Stepwise changes to a minibinder for a response regulatory domain-containing protein

The target was a response regulatory domain-containing protein from Hyphomicrobiales.

Target sequence: MCPADRDDHSEKNLRPAARASAMADFSKVLVVGKSSINRVVVSKIVEKSGLKPISESPETAEKALSGHRPGAVILDGGPDNKDCDRLMSSIDALRRGSGKALPAVILLSTSNGTPQSLGLSSVVDAVVAKPITPERLQPVVDRLVGRG

Starting binder sequence: SAEARAIRLASLIIDVLLDRRYQSTHEQLVEIWGAAIARVKRENPMTPRERAHLVTFADQTGRNFGLSRADREEKAKLL

Computed backbone of the complex, before any changes:
Amino acid sequence: MCPADRDDHSEKNLRPAARASAMADFSKVLVVGKSSINRVVVSKIVEKSGLKPISESPETAEKALSGHRPGAVILDGGPDNKDCDRLMSSIDALRRGSGKALPAVILLSTSNGTPQSLGLSSVVDAVVAKPITPERLQPVVDRLVGRG
Amino acid sequence: SAEARAIRLASLIIDVLLDRRYQSTHEQLVEIWGAAIARVKRENPMTPRERAHLVTFADQTGRNFGLSRADREEKAKLL
């Protein structure tokens, strides 16, 4: 048992983001998608918020999720919002296994709407409609990572 | 690869747009976008394949910053 683990044994009534920070790195954001240029745009927006983007394809993202333990994930859903379905399933399993609502999940969508109105997985915490701009994305990232 | 290099060059265009967007009207942003493409082409010798990819990625970047199809097509003709 590691000494750092003992510091985290307190099961306090912290906000979800604060409670999960014992396991998650809120300085990191995993950026996942098939479009390399969209990943570059998103990554640069993440950097402007002072966070470290980890850029992956849907095929390589699961390993990065476990290796980096990011506080938030930004998923490019592609034309039909399904490009990252496998990773969303992995996140769902991770949340159920840990009892924590982390990592936070942002879906980049071709359609505007709520996760519910778009029929998306319940793991999606927020939807950001394309085109991907700093004005649309940065406030959502800041809110979900607990900026402040 | 040709595609990978073109993505790195397109990232320079993205940087310029991100740095300038809050200070710029839509029309100014179109001009900044076109000037950034021209600068990248001038300063970075490219193979025909790399250039073709860059044109595609620069167009996608313009769309991500809300530039209209007409403005993007017009600037592409001039560059």
């Amino acid at each position: 048992m590691c000494p750092a683990d003992r510091d985290d044994h307190s099961e306090k009534n912290l906000r979800p983001a604060a409670r999960a920070s014992a396991m998650a790195d809120f300085s990191k954001v995993l950026v996942v998608g098939k479009s390399s240029i969209n990943r570059v745009v998103v990554s640069k927006i993440v950097e402007k918020s002072g966070l470290k983007p980890i850029s992956e394809s849907p095929e390589t993202a699961e390993k990065a999720l476990s290796g980096h333990r990011p506080g938030a994930v930004i998923l490019d859903g592609g034309p039909d919002n399904k490009d990252c379905d496998r990773l969303m399933s992995s996140i769902d399993a991770l949340r159920r296994g840990s009892g924590k609502a982390l990592p936070a999940v942002i879906l980049l969508s071709t359609s505007n709407g709520t996760p519910q109105s778009l029929g998306l997985s319940s793991v999606v915490d927020a939807v950001v409609a394309k085109p991907i701009t700093p004005e649309r994305l940065q406030p959502v990232v800041d809110r979900l990572v607990g900026r402040g | 690869s040709a595609e990978a290099r073109a993505i790195r060059l397109a990232s320079l265009i993205i940087d310029v747009l991100l740095d300038r967007r809050y200070q710029s009207t839509h029309e100014q942003l179109v001009e900044i976008w076109g000037a950034a493409i021209a600068r990248v082409k001038r300063e970075n010798p490219m193979t025909p394949r790399e250039r073709a990819h860059l044109v595609t990625f620069a167009d996608q970047t313009g769309r991500n910053f809300g530039l209209s199809r007409a403005d993007r097509e017009e600037k592409a003709k001039l560059l």

None of these binders was made or tested; all structures and binding effects are computed predictions.

The first step put tryptophan in place of Asp15 and isoleucine in place of Arg21, both in the binder's first helix. Predicted affinity came out far lower than that of the starting design, which remained the current lead. Asp15 had formed a salt bridge with target Lys44, while Arg21 had paired with target Glu135 and rested against Pro134. The variant could not be placed reliably on the target, and neither change could be blamed alone.

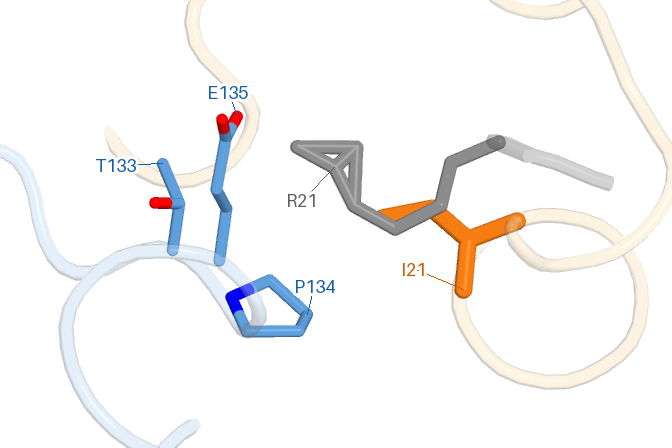
Isoleucine in place of Arg21, with the old side chain gray, the new one orange, and target Thr133, Pro134 and Glu135 blue. Here and below, any dashes link polar atoms that lie close in one sampled model; the discussion ignores those that don't recur across predictions.

Asparagine in place of Ile7, also in the first helix, sharply reduced predicted affinity. Ile7 had leaned on target Ser36, and the variant had no dependable binding arrangement. Asparagine is polar and less suited to helices, so it may have unsettled local packing.

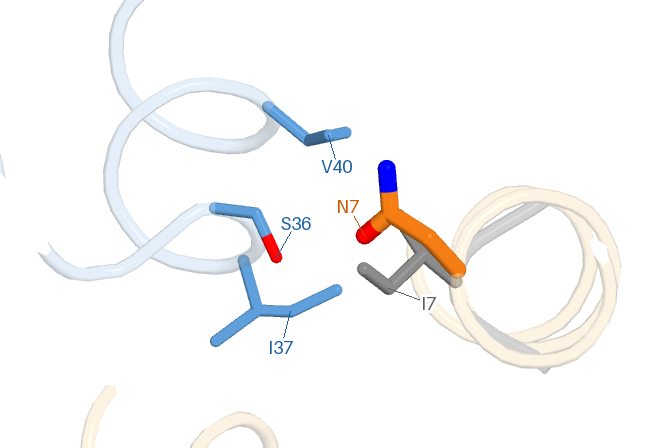
Asparagine in place of Ile7, near target Ser36, Ile37 and Val40.

The next variant carried alanine in place of Asn64, in the third helix; computed affinity increased, and it became the current lead. Asn64 had hydrogen-bonded to target Asn38, whereas alanine only grazed Asn38, Val41, Pro131 and Ile132. Binder Arg21 also gained contact with target Thr133. A small side chain probably fitted this spot well enough to outweigh the lost hydrogen bond.

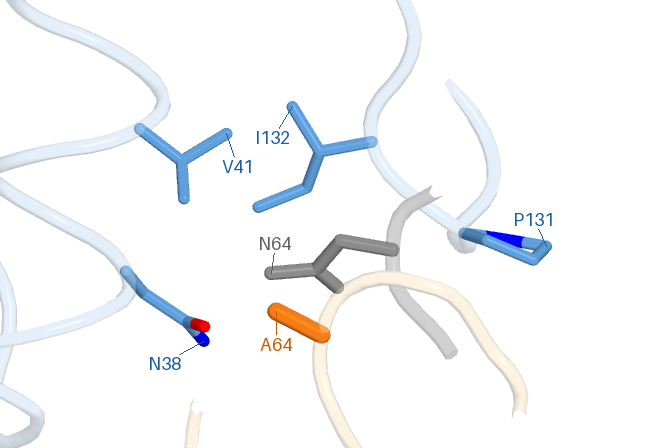
Alanine in place of Asn64, among target Asn38, Val41, Pro131 and Ile132.

With leucine in place of Gln60, in the third helix, binding was expected to weaken. Both side chains lay against target Ile37, so the contacts did not explain the decline. A hydrophobic neighbor was not enough to make leucine useful.

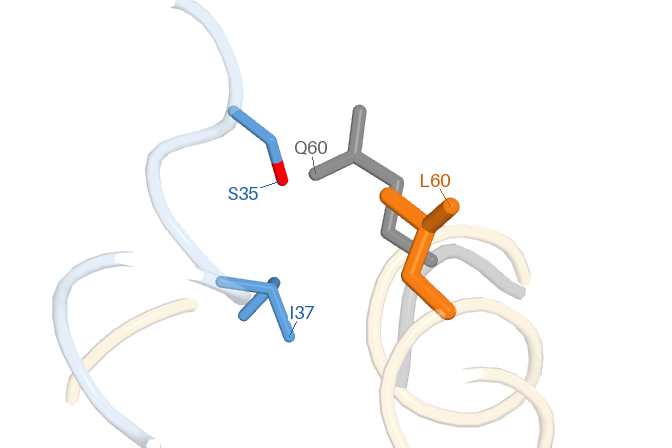
Leucine in place of Gln60, beside target Ser35 and Ile37.

Leucine in place of Ile14, in the first helix, came with tyrosine in place of Ala64. Modelled affinity appeared far below that of the current lead. Ile14 had covered target Ile37, Val40, Val41 and Lys44, but the variant's position was too uncertain to compare contacts. Tyrosine may have crowded the site alanine had suited, although leucine could also have contributed.

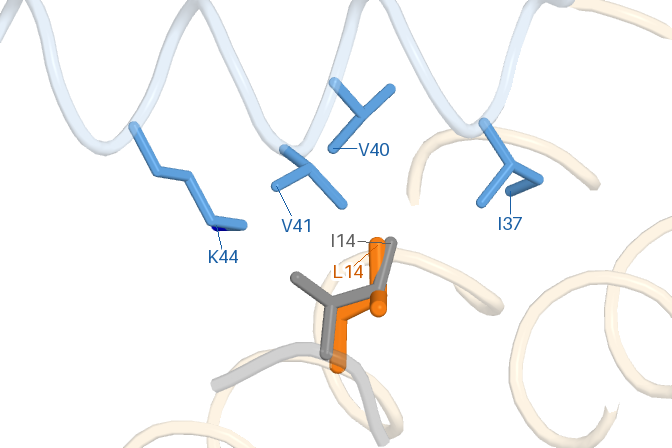
Leucine in place of Ile14, with target Ile37, Val40, Val41 and Lys44.

Phenylalanine in place of Ile7, together with isoleucine in place of Gly66 in the loop after the third helix, greatly reduced predicted affinity. Ile7 had lightly brushed target Ser36 and Val40, as Gly66 had target Pro131. No trustworthy complex emerged, and added bulk at either site could have been responsible.

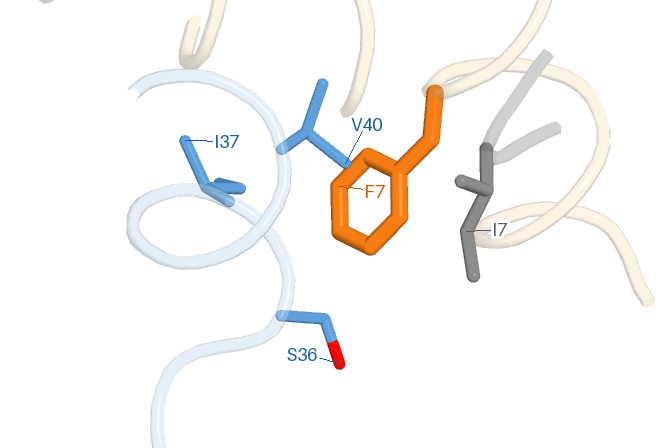
Phenylalanine in place of Ile7, near target Ser36, Ile37 and Val40.

The following step placed glutamine in place of Arg63, in the third helix; computed affinity rose greatly, and the change was kept. Neither residue made lasting contact with the target, and binder Ile14 lost its packing against target Ile37. The contacts did not account for the gain, though removing a positive charge might have helped indirectly.

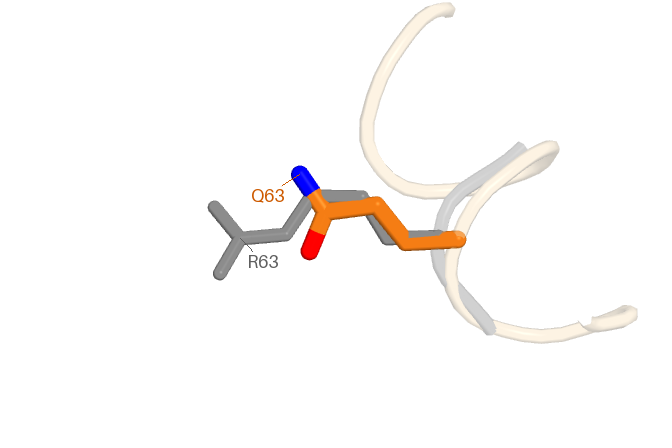
Glutamine in place of Arg63, with no target residue near enough to draw.

When tryptophan in place of Asp15 was applied alone, binding was predicted to weaken greatly. Tryptophan still lay against target Lys44 but could not form aspartate's salt bridge, and a new contact between binder Thr61 and target Ile37 did not compensate. A bulky, mostly nonpolar ring seemed a poor partner for the lysine's charged tip.

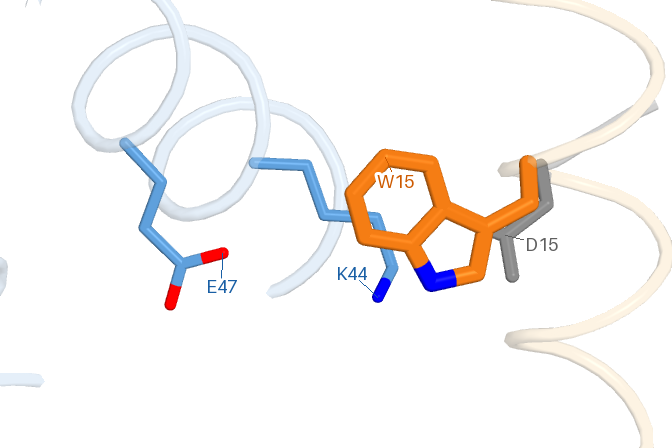
Tryptophan in place of Asp15, beside target Lys44 and Glu47.

With tyrosine in place of Phe57, in the third helix, modelled affinity seemed about the same, and the current lead stayed. Either ring rested on target Ile37, suggesting that the added hydroxyl was tolerated. New packing of binder Ile7 against target Ser36, and of binder Thr61 against target Ile37, brought no clear benefit.

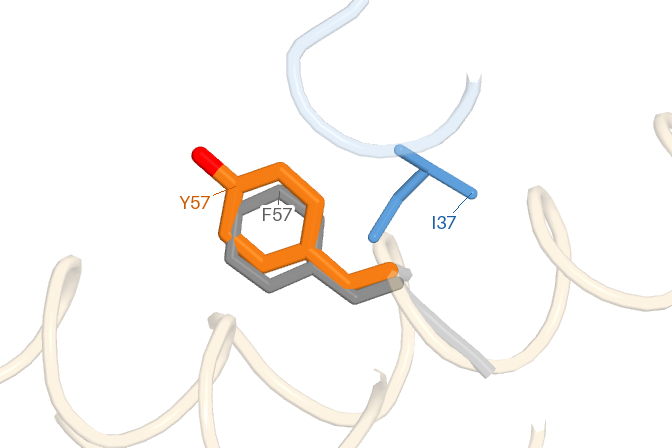
Tyrosine in place of Phe57, next to target Ile37.

Valine in place of Ile14, paired with isoleucine in place of Thr61 in the third helix, cut predicted affinity steeply. Valine kept the contacts with target Val40, Val41 and Lys44, and Ile61 pressed on target Ile37, which threonine had only skimmed. Binder Asp19 also gained a salt bridge with target Lys48. These contacts left the loss unexplained; looser filling at position 14 and crowding at 61 were both possible.

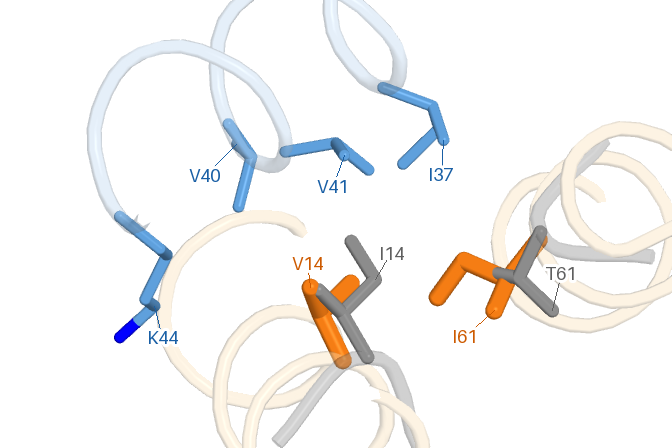
Valine in place of Ile14 and isoleucine in place of Thr61, with target Ile37, Val40, Val41 and Lys44.

Next came valine in place of Ala10, in the first helix; computed affinity decreased relative to the current lead. Both residues made only glancing contact with target Ile37. The cost may have arisen within the binder, since branched valine suits a helix less well than alanine.

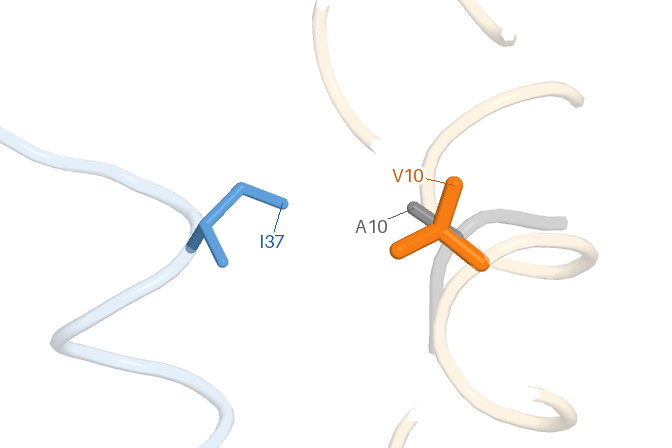
Valine in place of Ala10, near target Ile37.

With arginine in place of Asp15, the hold on the target was expected to weaken sharply. The salt bridge to target Lys44 gave way to two positive charges close together, making repulsion the likely cause.

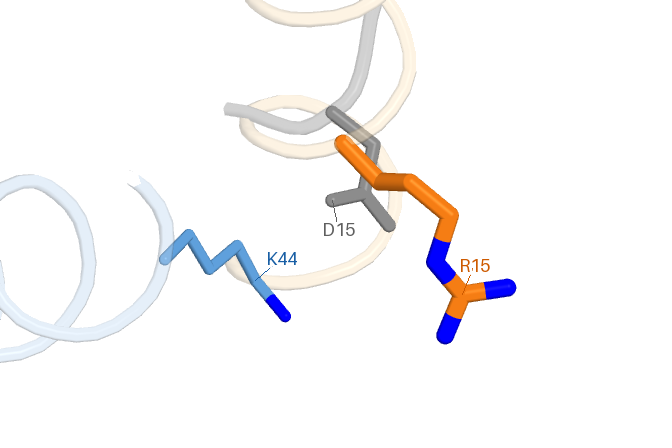
Arginine in place of Asp15, beside target Lys44.

For asparagine in place of Gly66, predicted affinity was far lower than that of the current lead. Asparagine packed against target Pro131, which glycine had hardly reached. Binder Ile7 gained contact with target Ser36, and binder Leu18 and Asp19 with target Lys48, but binder Phe65 lost its packing against target Val41. The loop may have needed glycine's small size or flexibility to seat its neighbor.

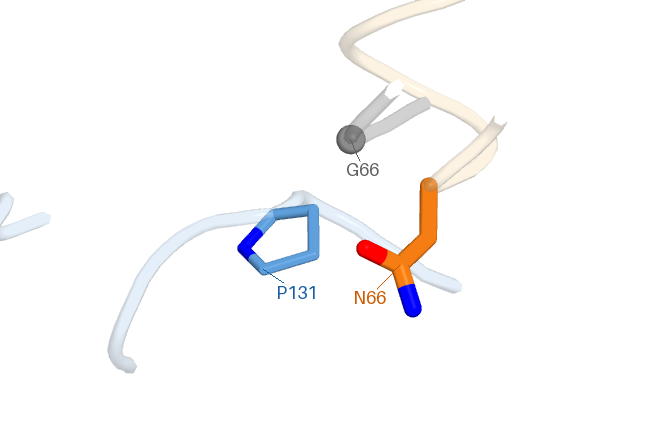
Asparagine in place of Gly66, next to target Pro131.

Tryptophan in place of Phe65, at the end of the third helix, greatly reduced modelled affinity. It met target Val41 as phenylalanine had, and binder Ile7 gained contact with target Ser36. The contacts offered no clear cause, though the larger ring may have fitted poorly.

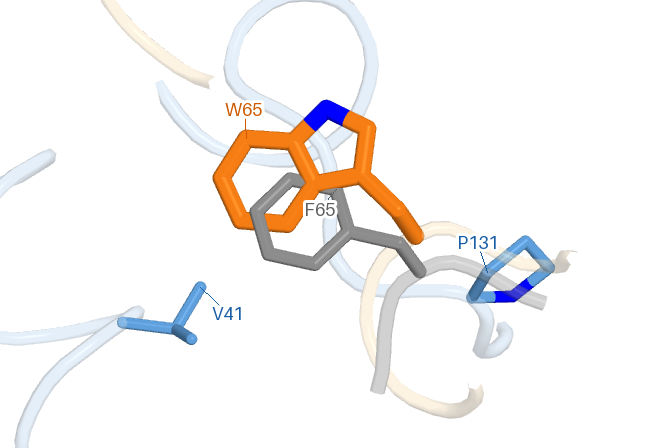
Tryptophan in place of Phe65, near target Val41 and Pro131.

Another variant had phenylalanine in place of Leu18, in the first helix; computed affinity decreased. The ring kept leucine's contacts with target Lys44, Ile45 and Pro134 and also reached Val41, while binder Phe65 lost its contact with that valine. The two rings may have competed for the same space.

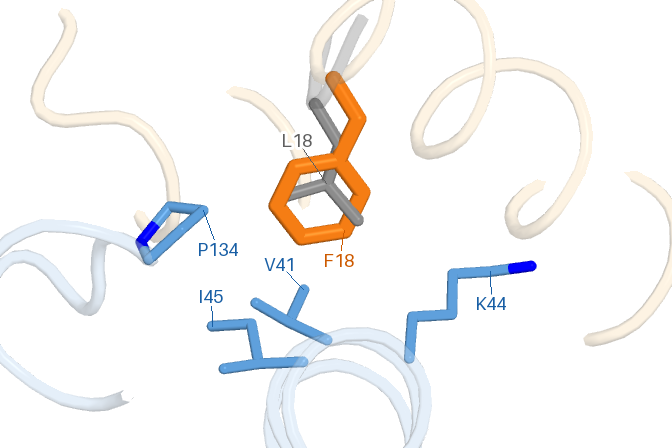
Phenylalanine in place of Leu18, among target Val41, Lys44, Ile45 and Pro134.

When alanine in place of Ser24, in a binder loop, was combined with asparagine in place of Ala64, binding was predicted to weaken greatly. Position 24 had no persistent target contact before or after. Asn64 recovered its hydrogen bond to target Asn38 and leaned on Val41, which binder Phe65 no longer packed against. Crowding by asparagine would agree with the earlier gain from alanine, although an effect of position 24 could not be excluded.

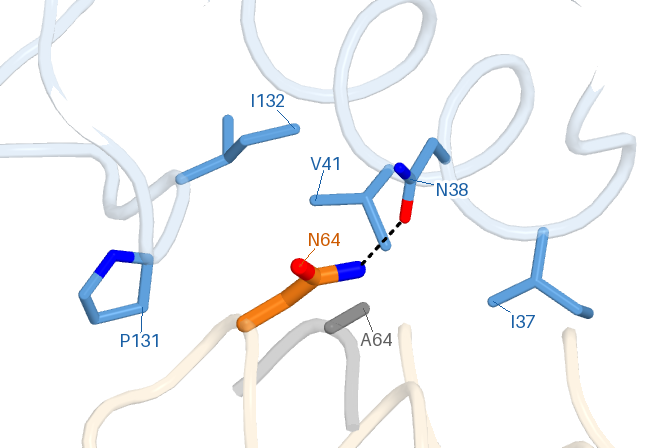
Asparagine in place of Ala64, among target Ile37, Asn38, Val41, Pro131 and Ile132.

Tyrosine in place of Arg21 came with phenylalanine in place of Leu67, a loop residue. Predicted affinity was higher, and the pair entered the current lead. Arginine had rested on target Thr133; tyrosine spread across Thr133, Pro134 and Glu135 and hydrogen-bonded to the glutamate. Binder Leu18 and Asp19 engaged target Lys48, and binder Tyr22 gained a hydrogen bond to target Gln138. Neither residue at 67 held a stable target contact, so Tyr21 was the more visible contributor, but the two effects were not separated.

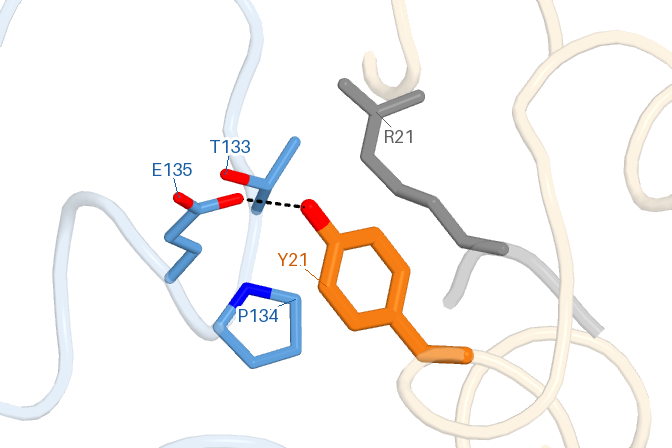
Tyrosine in place of Arg21, with target Thr133, Pro134 and Glu135.

Serine in place of Asp15 was roughly neutral for predicted affinity and was not carried forward. A hydrogen bond to target Lys44 replaced the salt bridge and packing, while binder Leu18 lost contact with target Lys48. A small polar partner apparently sufficed for Lys44, even without a negative charge.

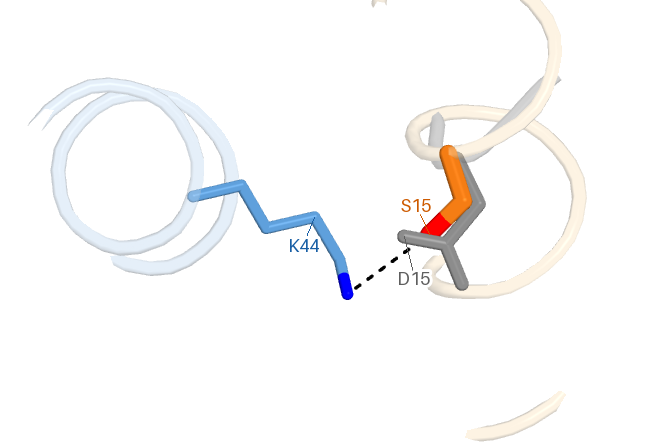
Serine in place of Asp15, beside target Lys44.

The best design overall carried tyrosine in place of Arg21, glutamine in place of Arg63, alanine in place of Asn64 and phenylalanine in place of Leu67. It was predicted to bind far better than the start, with a confidently modelled interface.

Final binder sequence: SAEARAIRLASLIIDVLLDRYYQSTHEQLVEIWGAAIARVKRENPMTPRERAHLVTFADQTGQAFGFSRADREEKAKLL

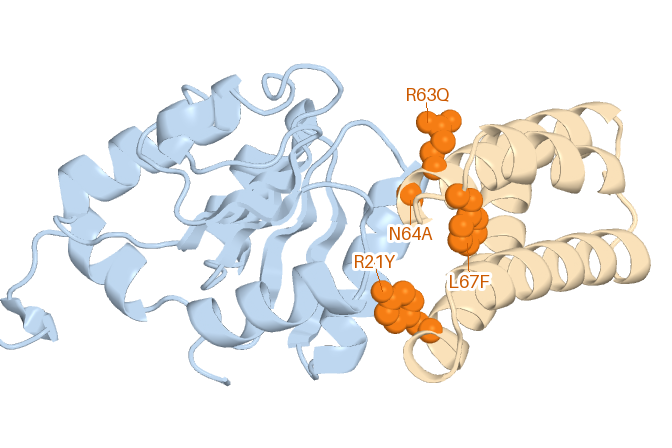
The whole final complex, with the target pale blue, the binder pale orange and the side chains that differ from the start as orange spheres.

The predictions favored closely sized hydrophobic residues over the target's helical surface: binder Ile14 on target Val40, Val41 and Lys44; Leu18 on target Lys44, Ile45, Lys48 and Pro134; and Phe65 on target Val41. Against target Ile37, they accepted phenylalanine or tyrosine at binder position 57 and preferred glutamine to leucine at 60. Small residues were favored at binder Ala10, Gly66 and Ala64, whose backbone hydrogen-bonded to that of target Ile132.

Around this patch, the predictions favored aspartate or serine at binder position 15, facing target Lys44. The best design also paired Asp19 with target Lys48 and laid Tyr21 and Tyr22 against target Pro134, with hydrogen bonds to Glu135 and Gln138 respectively. Glutamine was preferred to arginine at binder position 63, despite lacking direct contact. The changes to avoid in the binder were arginine or tryptophan at 15, asparagine at 7, and extra bulk at 10, 18, 64, 65 or 66, even where it added contacts.